# A helical minibinder against thiogalactoside acetyltransferase

The target was a thiogalactoside acetyltransferase from Eubacteriales, possibly a single domain of it.

Target sequence: MMNESNVVIDNSSIVEHKMISPLGSLAVGKECVINGELVCTTGSIVIGNYVVINQNTRIFSADKIIIKDNVMISWGCNIVDSNMHSMHSADRLRDTQTAREAIRTNTMGQNIDYSNIISKPIVIKENAWIGFNAIIMKGVTIGRGSIVGAGSVVTKDIPDYAVVAGNPAKIIKYTD

Starting binder: MKFDFTKPEDLEKLLNLVIEEAKSKEAKEALKQLKKQFEEMKKSGINKSMQNEMVEMINIFLS

Predicted complex (target, then binder):
Amino acid sequence: MMNESNVVIDNSSIVEHKMISPLGSLAVGKECVINGELVCTTGSIVIGNYVVINQNTRIFSADKIIIKDNVMISWGCNIVDSNMHSMHSADRLRDTQTAREAIRTNTMGQNIDYSNIISKPIVIKENAWIGFNAIIMKGVTIGRGSIVGAGSVVTKDIPDYAVVAGNPAKIIKYTD
Amino acid sequence: MKFDFTKPEDLEKLLNLVIEEAKSKEAKEALKQLKKQFEEMKKSGINKSMQNEMVEMINIFLS
């Protein structure tokens, strides 16, 4: 477990899987149970209090991902604030070559050129519930108390208290 | 819960029924997406917790 100034986890919280580079950061508040995978390359993940993130969910930040209090994220979700790799083939070739070198030298993530990766922050507001196998695209804000149906692909902001589903996700109704 | 199915085959029957009963196009499409997720999970294995979440989603979409 990396316990440096760029990783701050409240003692009451459980974080099973994390991979936070020196260029990134992770902050986790109180009483969280996080069984999913938290990965920061150049970005930050900021998690509030009483957050549950179930197994096989992957949260990958190259910019910023904010998860507010009392959020529940089910199994197998993907929450990624970037394209992960450039759309330009030359950049992808370089990334492949860097990955091979990093494996050989045990320096994964340290030599990747991130300058051509498109990223936009994700915000998941208080009391939201993200159903299993959902995908949250870069730049999306998930509103307070909203519900994202299982298997949904969220490409646009979700209003507070909305219930959404589908690919792309659409508003079905509002909660109380 | 209004629907408490613990067997995968009963859950599939429930999904088919509620899709036909859905009052709105949006709810019907949401339930069809949930059924698609169910069919994919059958191939890889479904545990009790996943089934319970699906039933809760059905109730939310119908309410």

All structures and binding effects described here were inferred by computation, not observed.

The 63-residue binder rested its second and third helices on target strands and loops. Helix 2 ran from target Ile172 past Gly151 to Asn133 and Phe132, while helix 3 stretched from target Trp75 across Trp129 to Lys173. Every mutation below is in the binder, and each round began from the best design so far, the parent sequence.

## Helix 3 and the target's aromatic residues

Round 1 combined p.Met41Gln, p.Glu53Arg, p.Glu56Ala and p.Phe61Leu. Met41 had touched target Phe132, Glu56 target Trp129, and Phe61 target Gly149, Val163 and Ile172. Glu53 had lain against target Trp75, Trp129 and Phe132, hydrogen bonding to Ser74 and the Phe132 backbone. With these mutations, the binder was predicted to bind less tightly. It could not be placed reliably, and no single cause stood out.

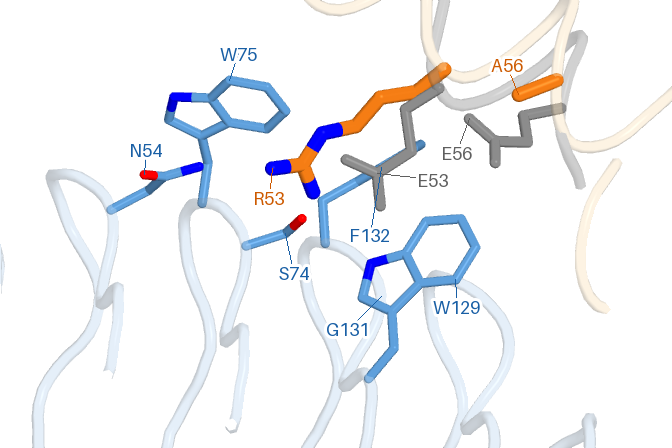
p.Glu53Arg and p.Glu56Ala overlaid on the parent's pose near target Ser74, Trp75 and Trp129, with old side chains gray, new ones orange and target residues blue. Throughout, dashed lines are the polar contacts of just the one model drawn; the text counts only contacts that most of the models share.

Round 2 tested p.Glu53Arg alone, replacing that same hydrogen-bonding glutamate. Engineered into the parent sequence, it loosened predicted binding. No dependable pose emerged. Arginine is longer and positively charged, and probably could not reproduce glutamate's fit or accept its hydrogen bonds.

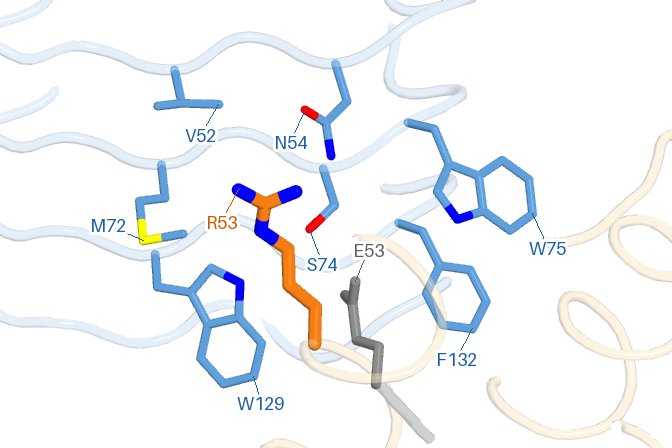
p.Glu53Arg near target Ser74, Trp75, Trp129 and Phe132.

Round 3 joined p.Glu53Tyr with p.Ala27Tyr and p.Ile60Gly. Ala27 had grazed target Ile172; Ile60 had contacted target Trp129, Ile147 and Val163, with a backbone hydrogen bond to Lys173. In terms of predicted binding, this was a step backward. The pose was uncertain, but glycine removes a hydrophobic side chain and destabilizes helices, and either tyrosine might have crowded the interface.

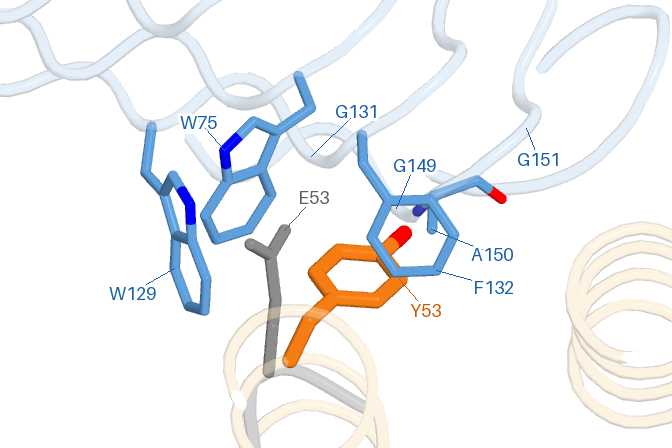
p.Glu53Tyr overlaid on the parent's pose near target Trp75, Trp129 and Phe132.

## The C-terminus and the flanks of the interface

Round 4 introduced p.Glu40Ile, p.Glu56Gln and p.Ser63His. Glu40 had no stable target contact, Glu56 leaned on target Trp129, and Ser63 hydrogen bonded to target Lys173 through backbone and side chain. Once these were in the sequence, predicted affinity was essentially unchanged, and the parent stayed. Gln56 still met the tryptophan and His63 kept the backbone bond, suggesting that the serine's side-chain bond mattered little.

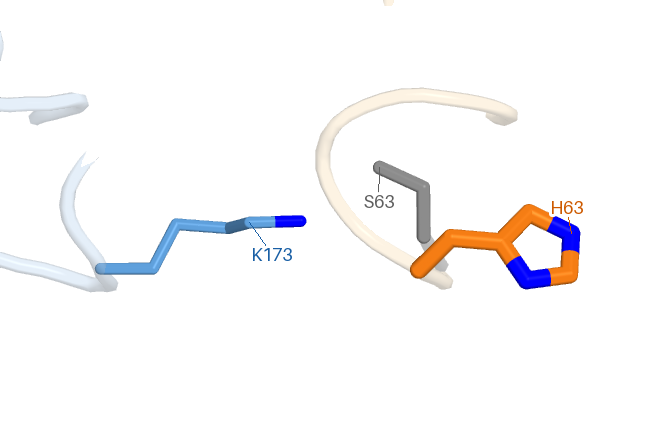
p.Ser63His beside target Lys173.

Round 5 paired p.Glu56Gln, beside target Trp129, with p.Leu14Ala and p.Asn47Asp, both off the interface. With these, the modelled binder held about as tightly, and the parent again stayed. Gln56 retained its contact, so the charge there seemed dispensable.

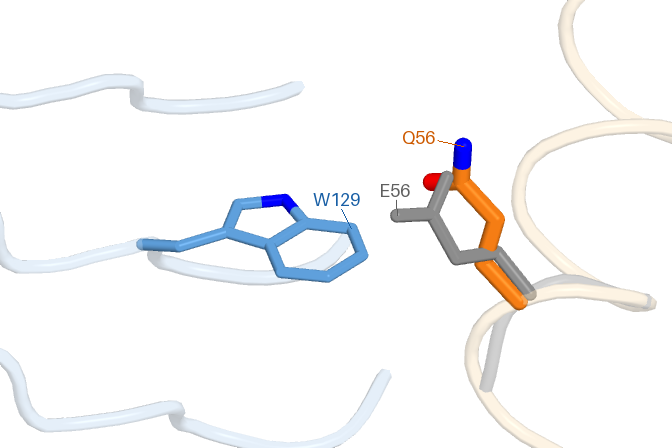
p.Glu56Gln beside target Trp129.

## Along both binding helices

Round 6 made p.Glu26Ile, p.Glu53Asp and p.Met57Lys. Besides Glu53, this altered Glu26, against target Ile172, and Met57, against target Trp129 and Gly149. Engineered into the parent sequence, the trio weakened computed binding. No pose was trustworthy. Aspartate may have been too short for glutamate's partners, and lysine may have put a charge in a nonpolar site.

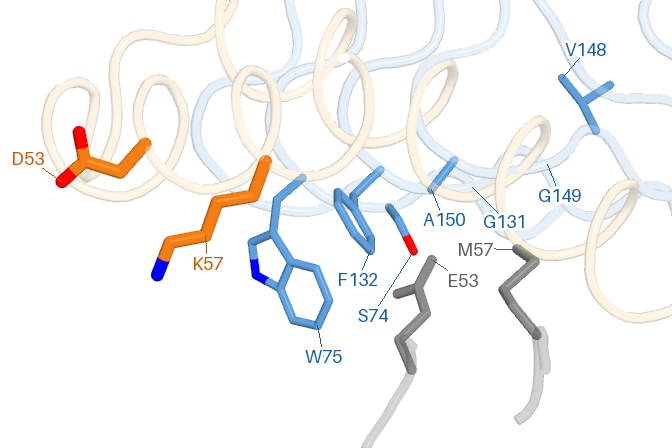
p.Met57Lys and p.Glu53Asp overlaid on the parent's pose near target Ser74, Phe132 and Gly149.

Round 7 brought p.Leu14Tyr, p.Ser49Glu and p.Ile60Val. Leu14 lay off the interface, Ser49 touched target Trp75, and Ile60 met target Trp129, Ile147 and Val163. For predicted binding this was an improvement, and all three were carried forward. Val60 kept the latter two contacts and the backbone bond to target Lys173, while Glu49 only brushed target Asn54. Glu53 lost its bond to the target Phe132 backbone, and Glu56 left target Trp129. These contacts did not explain the gain.

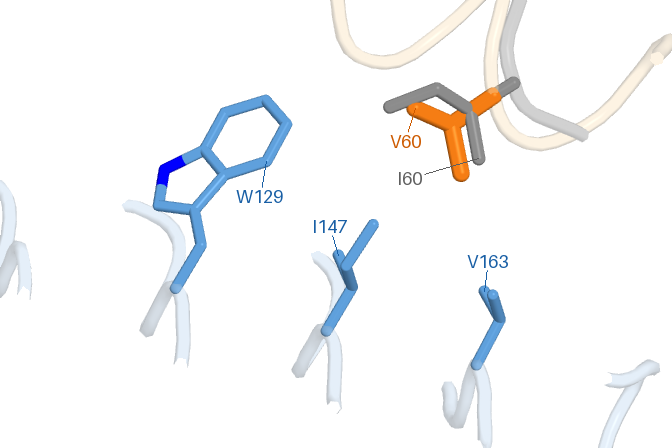
p.Ile60Val near target Trp129, Ile147 and Val163.

Round 8 tried p.Gln33Trp, p.Phe61His and p.Leu62Trp. Gln33 had hydrogen bonded to the target Gly151 backbone, Phe61 had covered target Gly149, Val163, Ala165 and Ile172, and Leu62 had skimmed target Lys173. Once these were in, expected affinity was lower. The binder had no clear placement. Polar histidine plausibly suited that greasy patch poorly, though either tryptophan could have interfered.

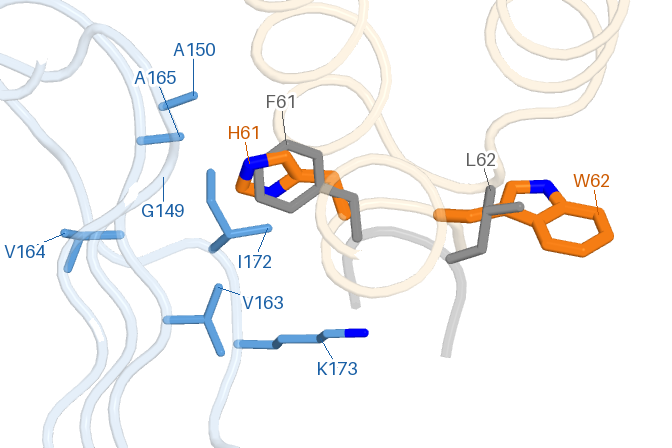
p.Phe61His and p.Leu62Trp near target Val163, Ala165, Ile172 and Lys173.

Round 9 comprised p.Pro8Asp, p.Glu26Asp and p.Glu39Lys. Only Glu26 had a steady partner, target Ile172. With these, the binder was predicted to bind more tightly, and became the parent sequence. Asp26 kept that contact, Glu49 settled against target Trp75, and Phe61 lost target Gly149. Later models showed Asp26 in a salt bridge with target Lys170, a possible contributor.

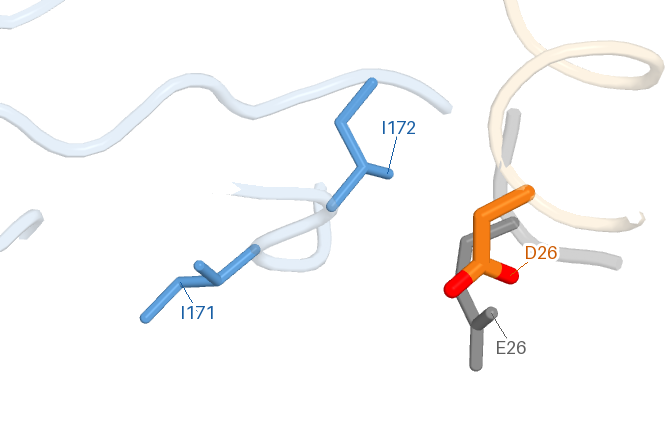
p.Glu26Asp near target Ile171 and Ile172.

Round 10 made p.Gln37Tyr, p.Glu56Phe and p.Met57Ile. Gln37 had lain along target Phe132, Ala150 and Gly151 and hydrogen bonded to Asn133. Glu56 and Met57 both touched target Trp129, with Met57 also reaching Gly149. Engineered into the parent sequence, these sharply loosened predicted binding. No credible pose remained. The new rings may have been too bulky, or branched isoleucine less adaptable than methionine.

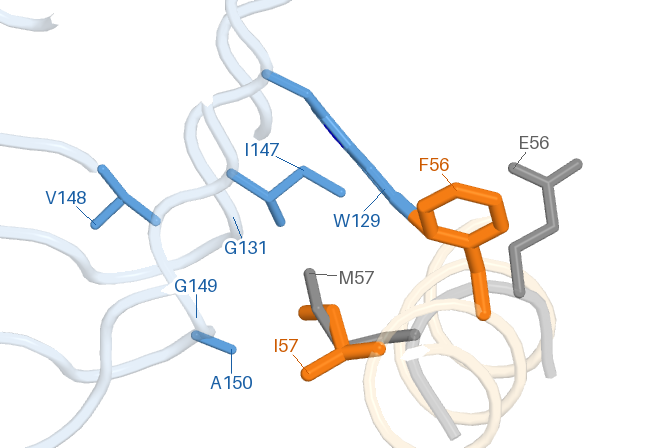
p.Met57Ile and p.Glu56Phe near target Trp129, Ile147 and Gly149.

## Helix 2, the Gly151 loop and the binder's body

Round 11 combined p.Gln33Leu, p.Gln37Val, p.Ile46Met and p.Glu56Gln. The two glutamines had hydrogen bonded to the target Gly151 backbone and Asn133 respectively; Ile46 had no steady partner, and Glu56 touched target Trp129. In modelled binding, this improved on the parent sequence, and all four were kept. Leu33 lay over target Gly151 and Gly166, and Val37 against target Phe132, Asn133 and Ala150. Val60 gained target Trp129 as Gln56 drew back, while Leu34 lost target Phe132 and Ser63 its backbone bond. Glycines leave an exposed, flat surface, which nonpolar side chains may have covered better than glutamines.

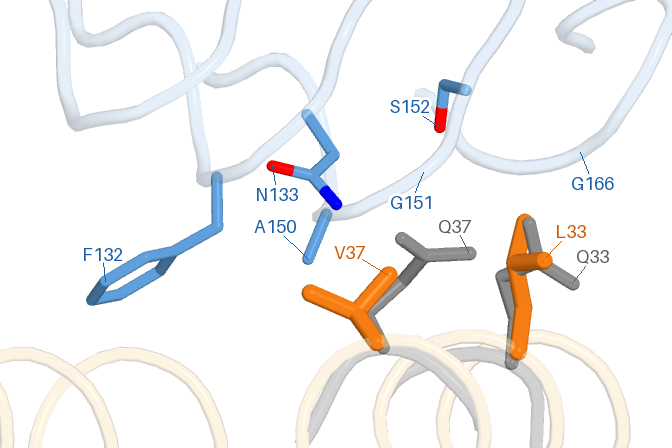
p.Gln37Val and p.Gln33Leu near target Phe132, Asn133, Gly151 and Gly166.

Round 12 tested only p.Val18Ala, in helix 1 and away from the target. Once it was in the sequence, computed affinity was higher, so it was retained. Ala18 made no target contact either, but Ser63 regained its backbone bond to target Lys173. The effect was presumably indirect, perhaps through alanine's preference for helices or a shift in how they packed.

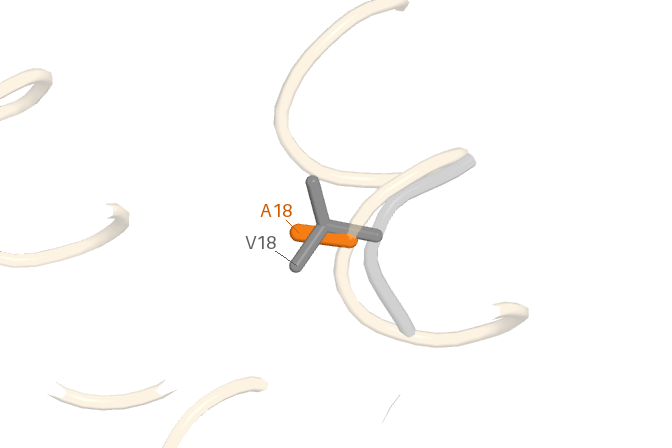
p.Val18Ala, with no target residue near enough to draw.

Round 13 introduced p.Tyr14Phe, p.Asp26Glu, p.Leu33Glu and p.Val37Gln. Tyr14 was off the interface, Asp26 paired with target Lys170, and Leu33 and Val37 covered the target surface around Ala150. With these, the binder was predicted to bind far less tightly. Glu26 lacked the salt bridge, Glu33 only grazed target Ala150 and Gly151, and Gln37 bonded to target Asn133 but left Phe132. That hydrogen bond apparently could not offset the losses.

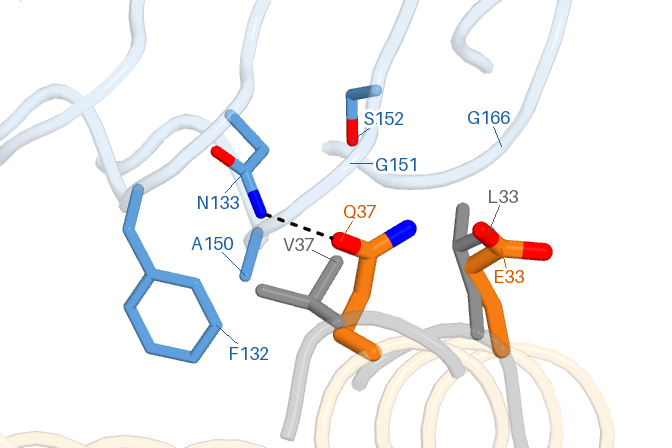
p.Val37Gln and p.Leu33Glu near target Asn133, Ala150 and Gly151.

Round 14 made p.Lys28Arg, p.Leu34Thr and p.Ser63His. Lys28 had no lasting target contact, Leu34 brushed target Ala150, and Ser63 hydrogen bonded to target Lys173. Engineered into the parent sequence, they tightened predicted binding and were adopted. Thr34 remained marginal and His63 lost the hydrogen bonds; Glu53 gained target Trp75 while Met57 lost target Ile147. The contacts offered no clear explanation.

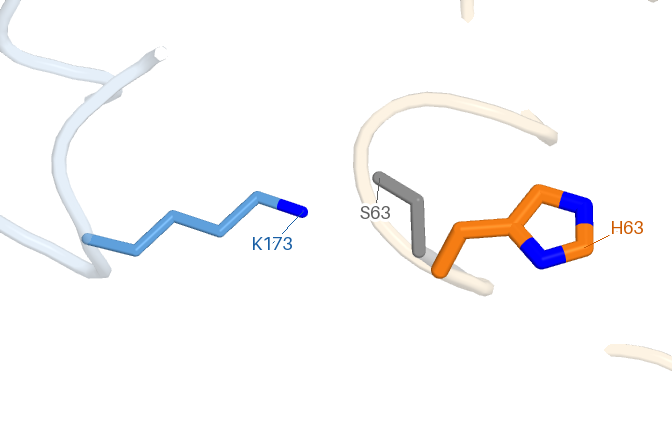
p.Ser63His next to target Lys173.

## The Trp75 end of the interface

Round 15 combined p.Leu33His, p.Glu49Leu and p.Glu53Trp. Leu33 had covered target Gly151 and Gly166, Glu49 had touched target Trp75, and Glu53 had hydrogen bonded to target Ser74 and Trp129. In terms of predicted binding, this was a large step backward. Leu49 kept its contact, but His33 made only glancing ones. Trp53 spread over target Met72, Ser74, Trp75 and Phe132 without either hydrogen bond, suggesting that bulk was no substitute for polar pairing.

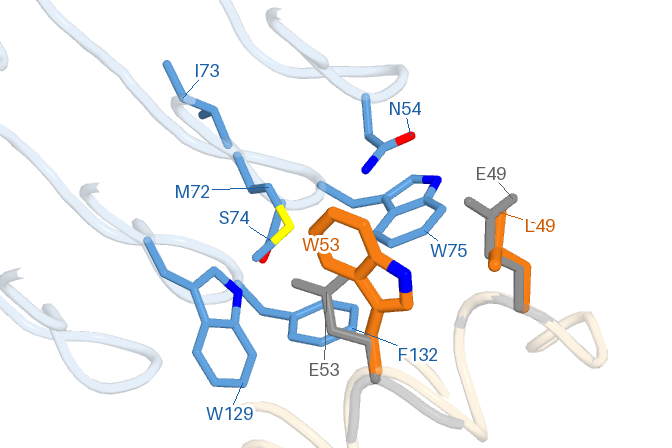
p.Glu53Trp and p.Glu49Leu near target Met72, Ser74, Trp75 and Trp129.

Round 16 tried p.Met50Trp, p.Glu53Met, p.Met54Ser and p.Val60Tyr. Alongside Glu53, Met50 had rested on target Trp75, Met54 on target Phe132, and Val60 on target Trp129 and Ile147. Once these were in, expected affinity was much lower. No pose was reliable. Losing the carboxylate, shrinking residue 54 and adding large rings could each have contributed.

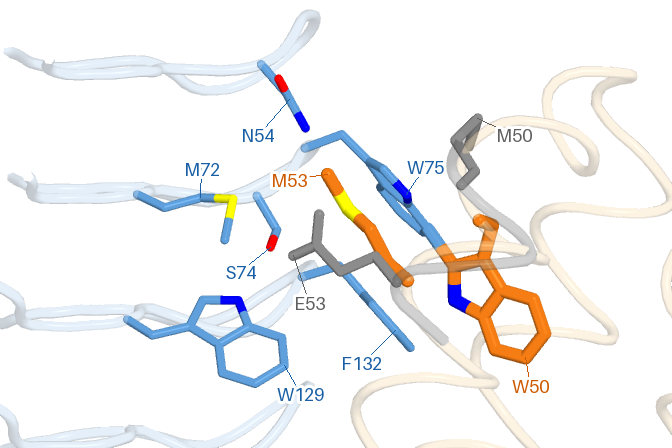
p.Glu53Met and p.Met50Trp near target Ser74, Trp75 and Phe132.

## The target-facing side of helix 2

Round 17 made p.Asp26Glu, p.Arg28Lys, p.Thr34Ile and p.Val37Gln. Asp26 had paired with target Lys170, Arg28 had no steady partner, Thr34 had skimmed target Ala150, and Val37 had met target Phe132, Asn133 and Ala150. With these, the modelled binder held less tightly. Ile34 stayed peripheral, the salt bridge vanished, and Gln37 again gave up target Phe132 while bonding to Asn133. Either loss could have mattered.

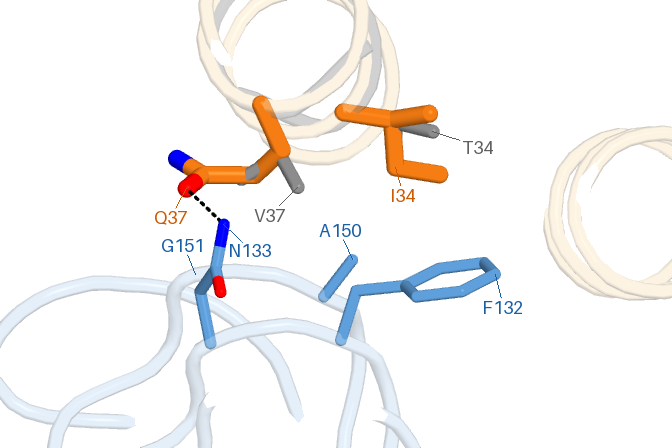
p.Val37Gln and p.Thr34Ile near target Phe132, Asn133 and Ala150.

Round 18 applied p.Asp26Glu, p.Thr34Leu and p.Val37Gln to those same sites, plus p.Leu33Glu over target Gly151 and Gly166. Engineered into the parent sequence, they greatly loosened predicted binding. Leu34 reached target Phe132, but the salt bridge was gone and Glu33 made little contact. Both Glu33 variants fared worse than round 17, hinting that a carboxylate suited this surface poorly, although it was never tested alone.

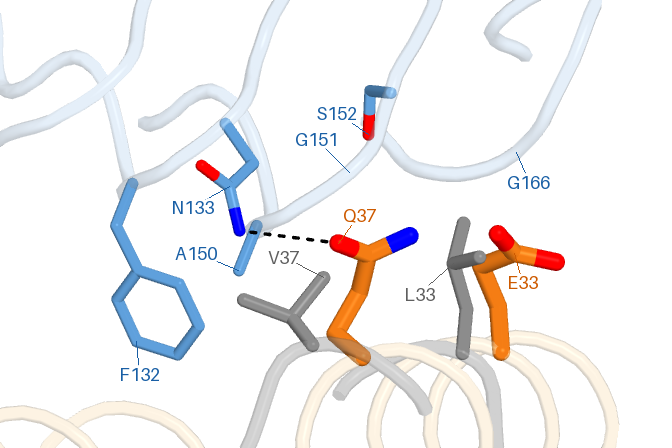
p.Val37Gln and p.Leu33Glu near target Phe132, Gly151 and Gly166.

## What the target asked of a binder

The best design came from round 14. It was predicted to bind far better than the start, with a well-defined modelled interface.

Final binder: MKFDFTKDEDLEKYLNLAIEEAKSKDAREALKLTKKVFKEMKKSGMNKEMQNEMVQMINVFLH

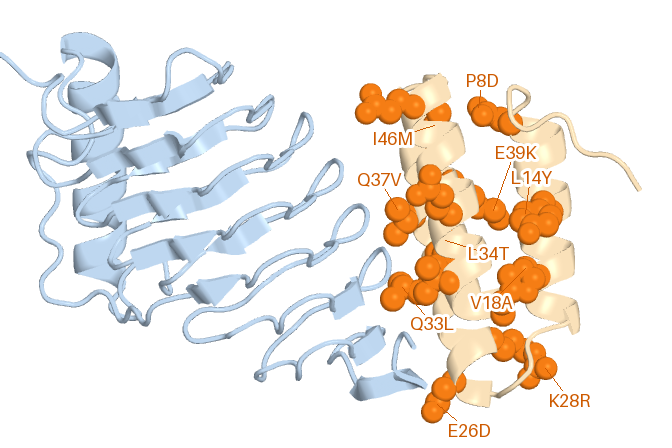
The final complex, with the target pale blue, the binder pale orange and side chains that differ from the start as orange spheres.

The predictions favored glutamate at binder position 53, hydrogen bonding to target Ser74 and Trp129 amid the aromatic rings. Around it they favored flexible methionines at 41, 50, 54 and 57 against target Trp75, Phe132 and Trp129, followed by Val60 at target Ile147 and Phe61 over target Val163, Ala165 and Ile172. On helix 2, they favored aliphatic Leu33 and Val37 over the target surface around Ala150 and Gly151, and Asp26 beside target Lys170. Positions 56 and 63 tolerated polar substitutions, and the noncontacting position 18 did better with alanine.

The predictions argued against replacing Glu53, placing polar or charged residues at 33, 37, 57 or 61, and forcing large rings into the interface. Only p.Glu53Arg and p.Val18Ala were tested alone, so the other preferences remained inferences from grouped mutations and modelled contacts.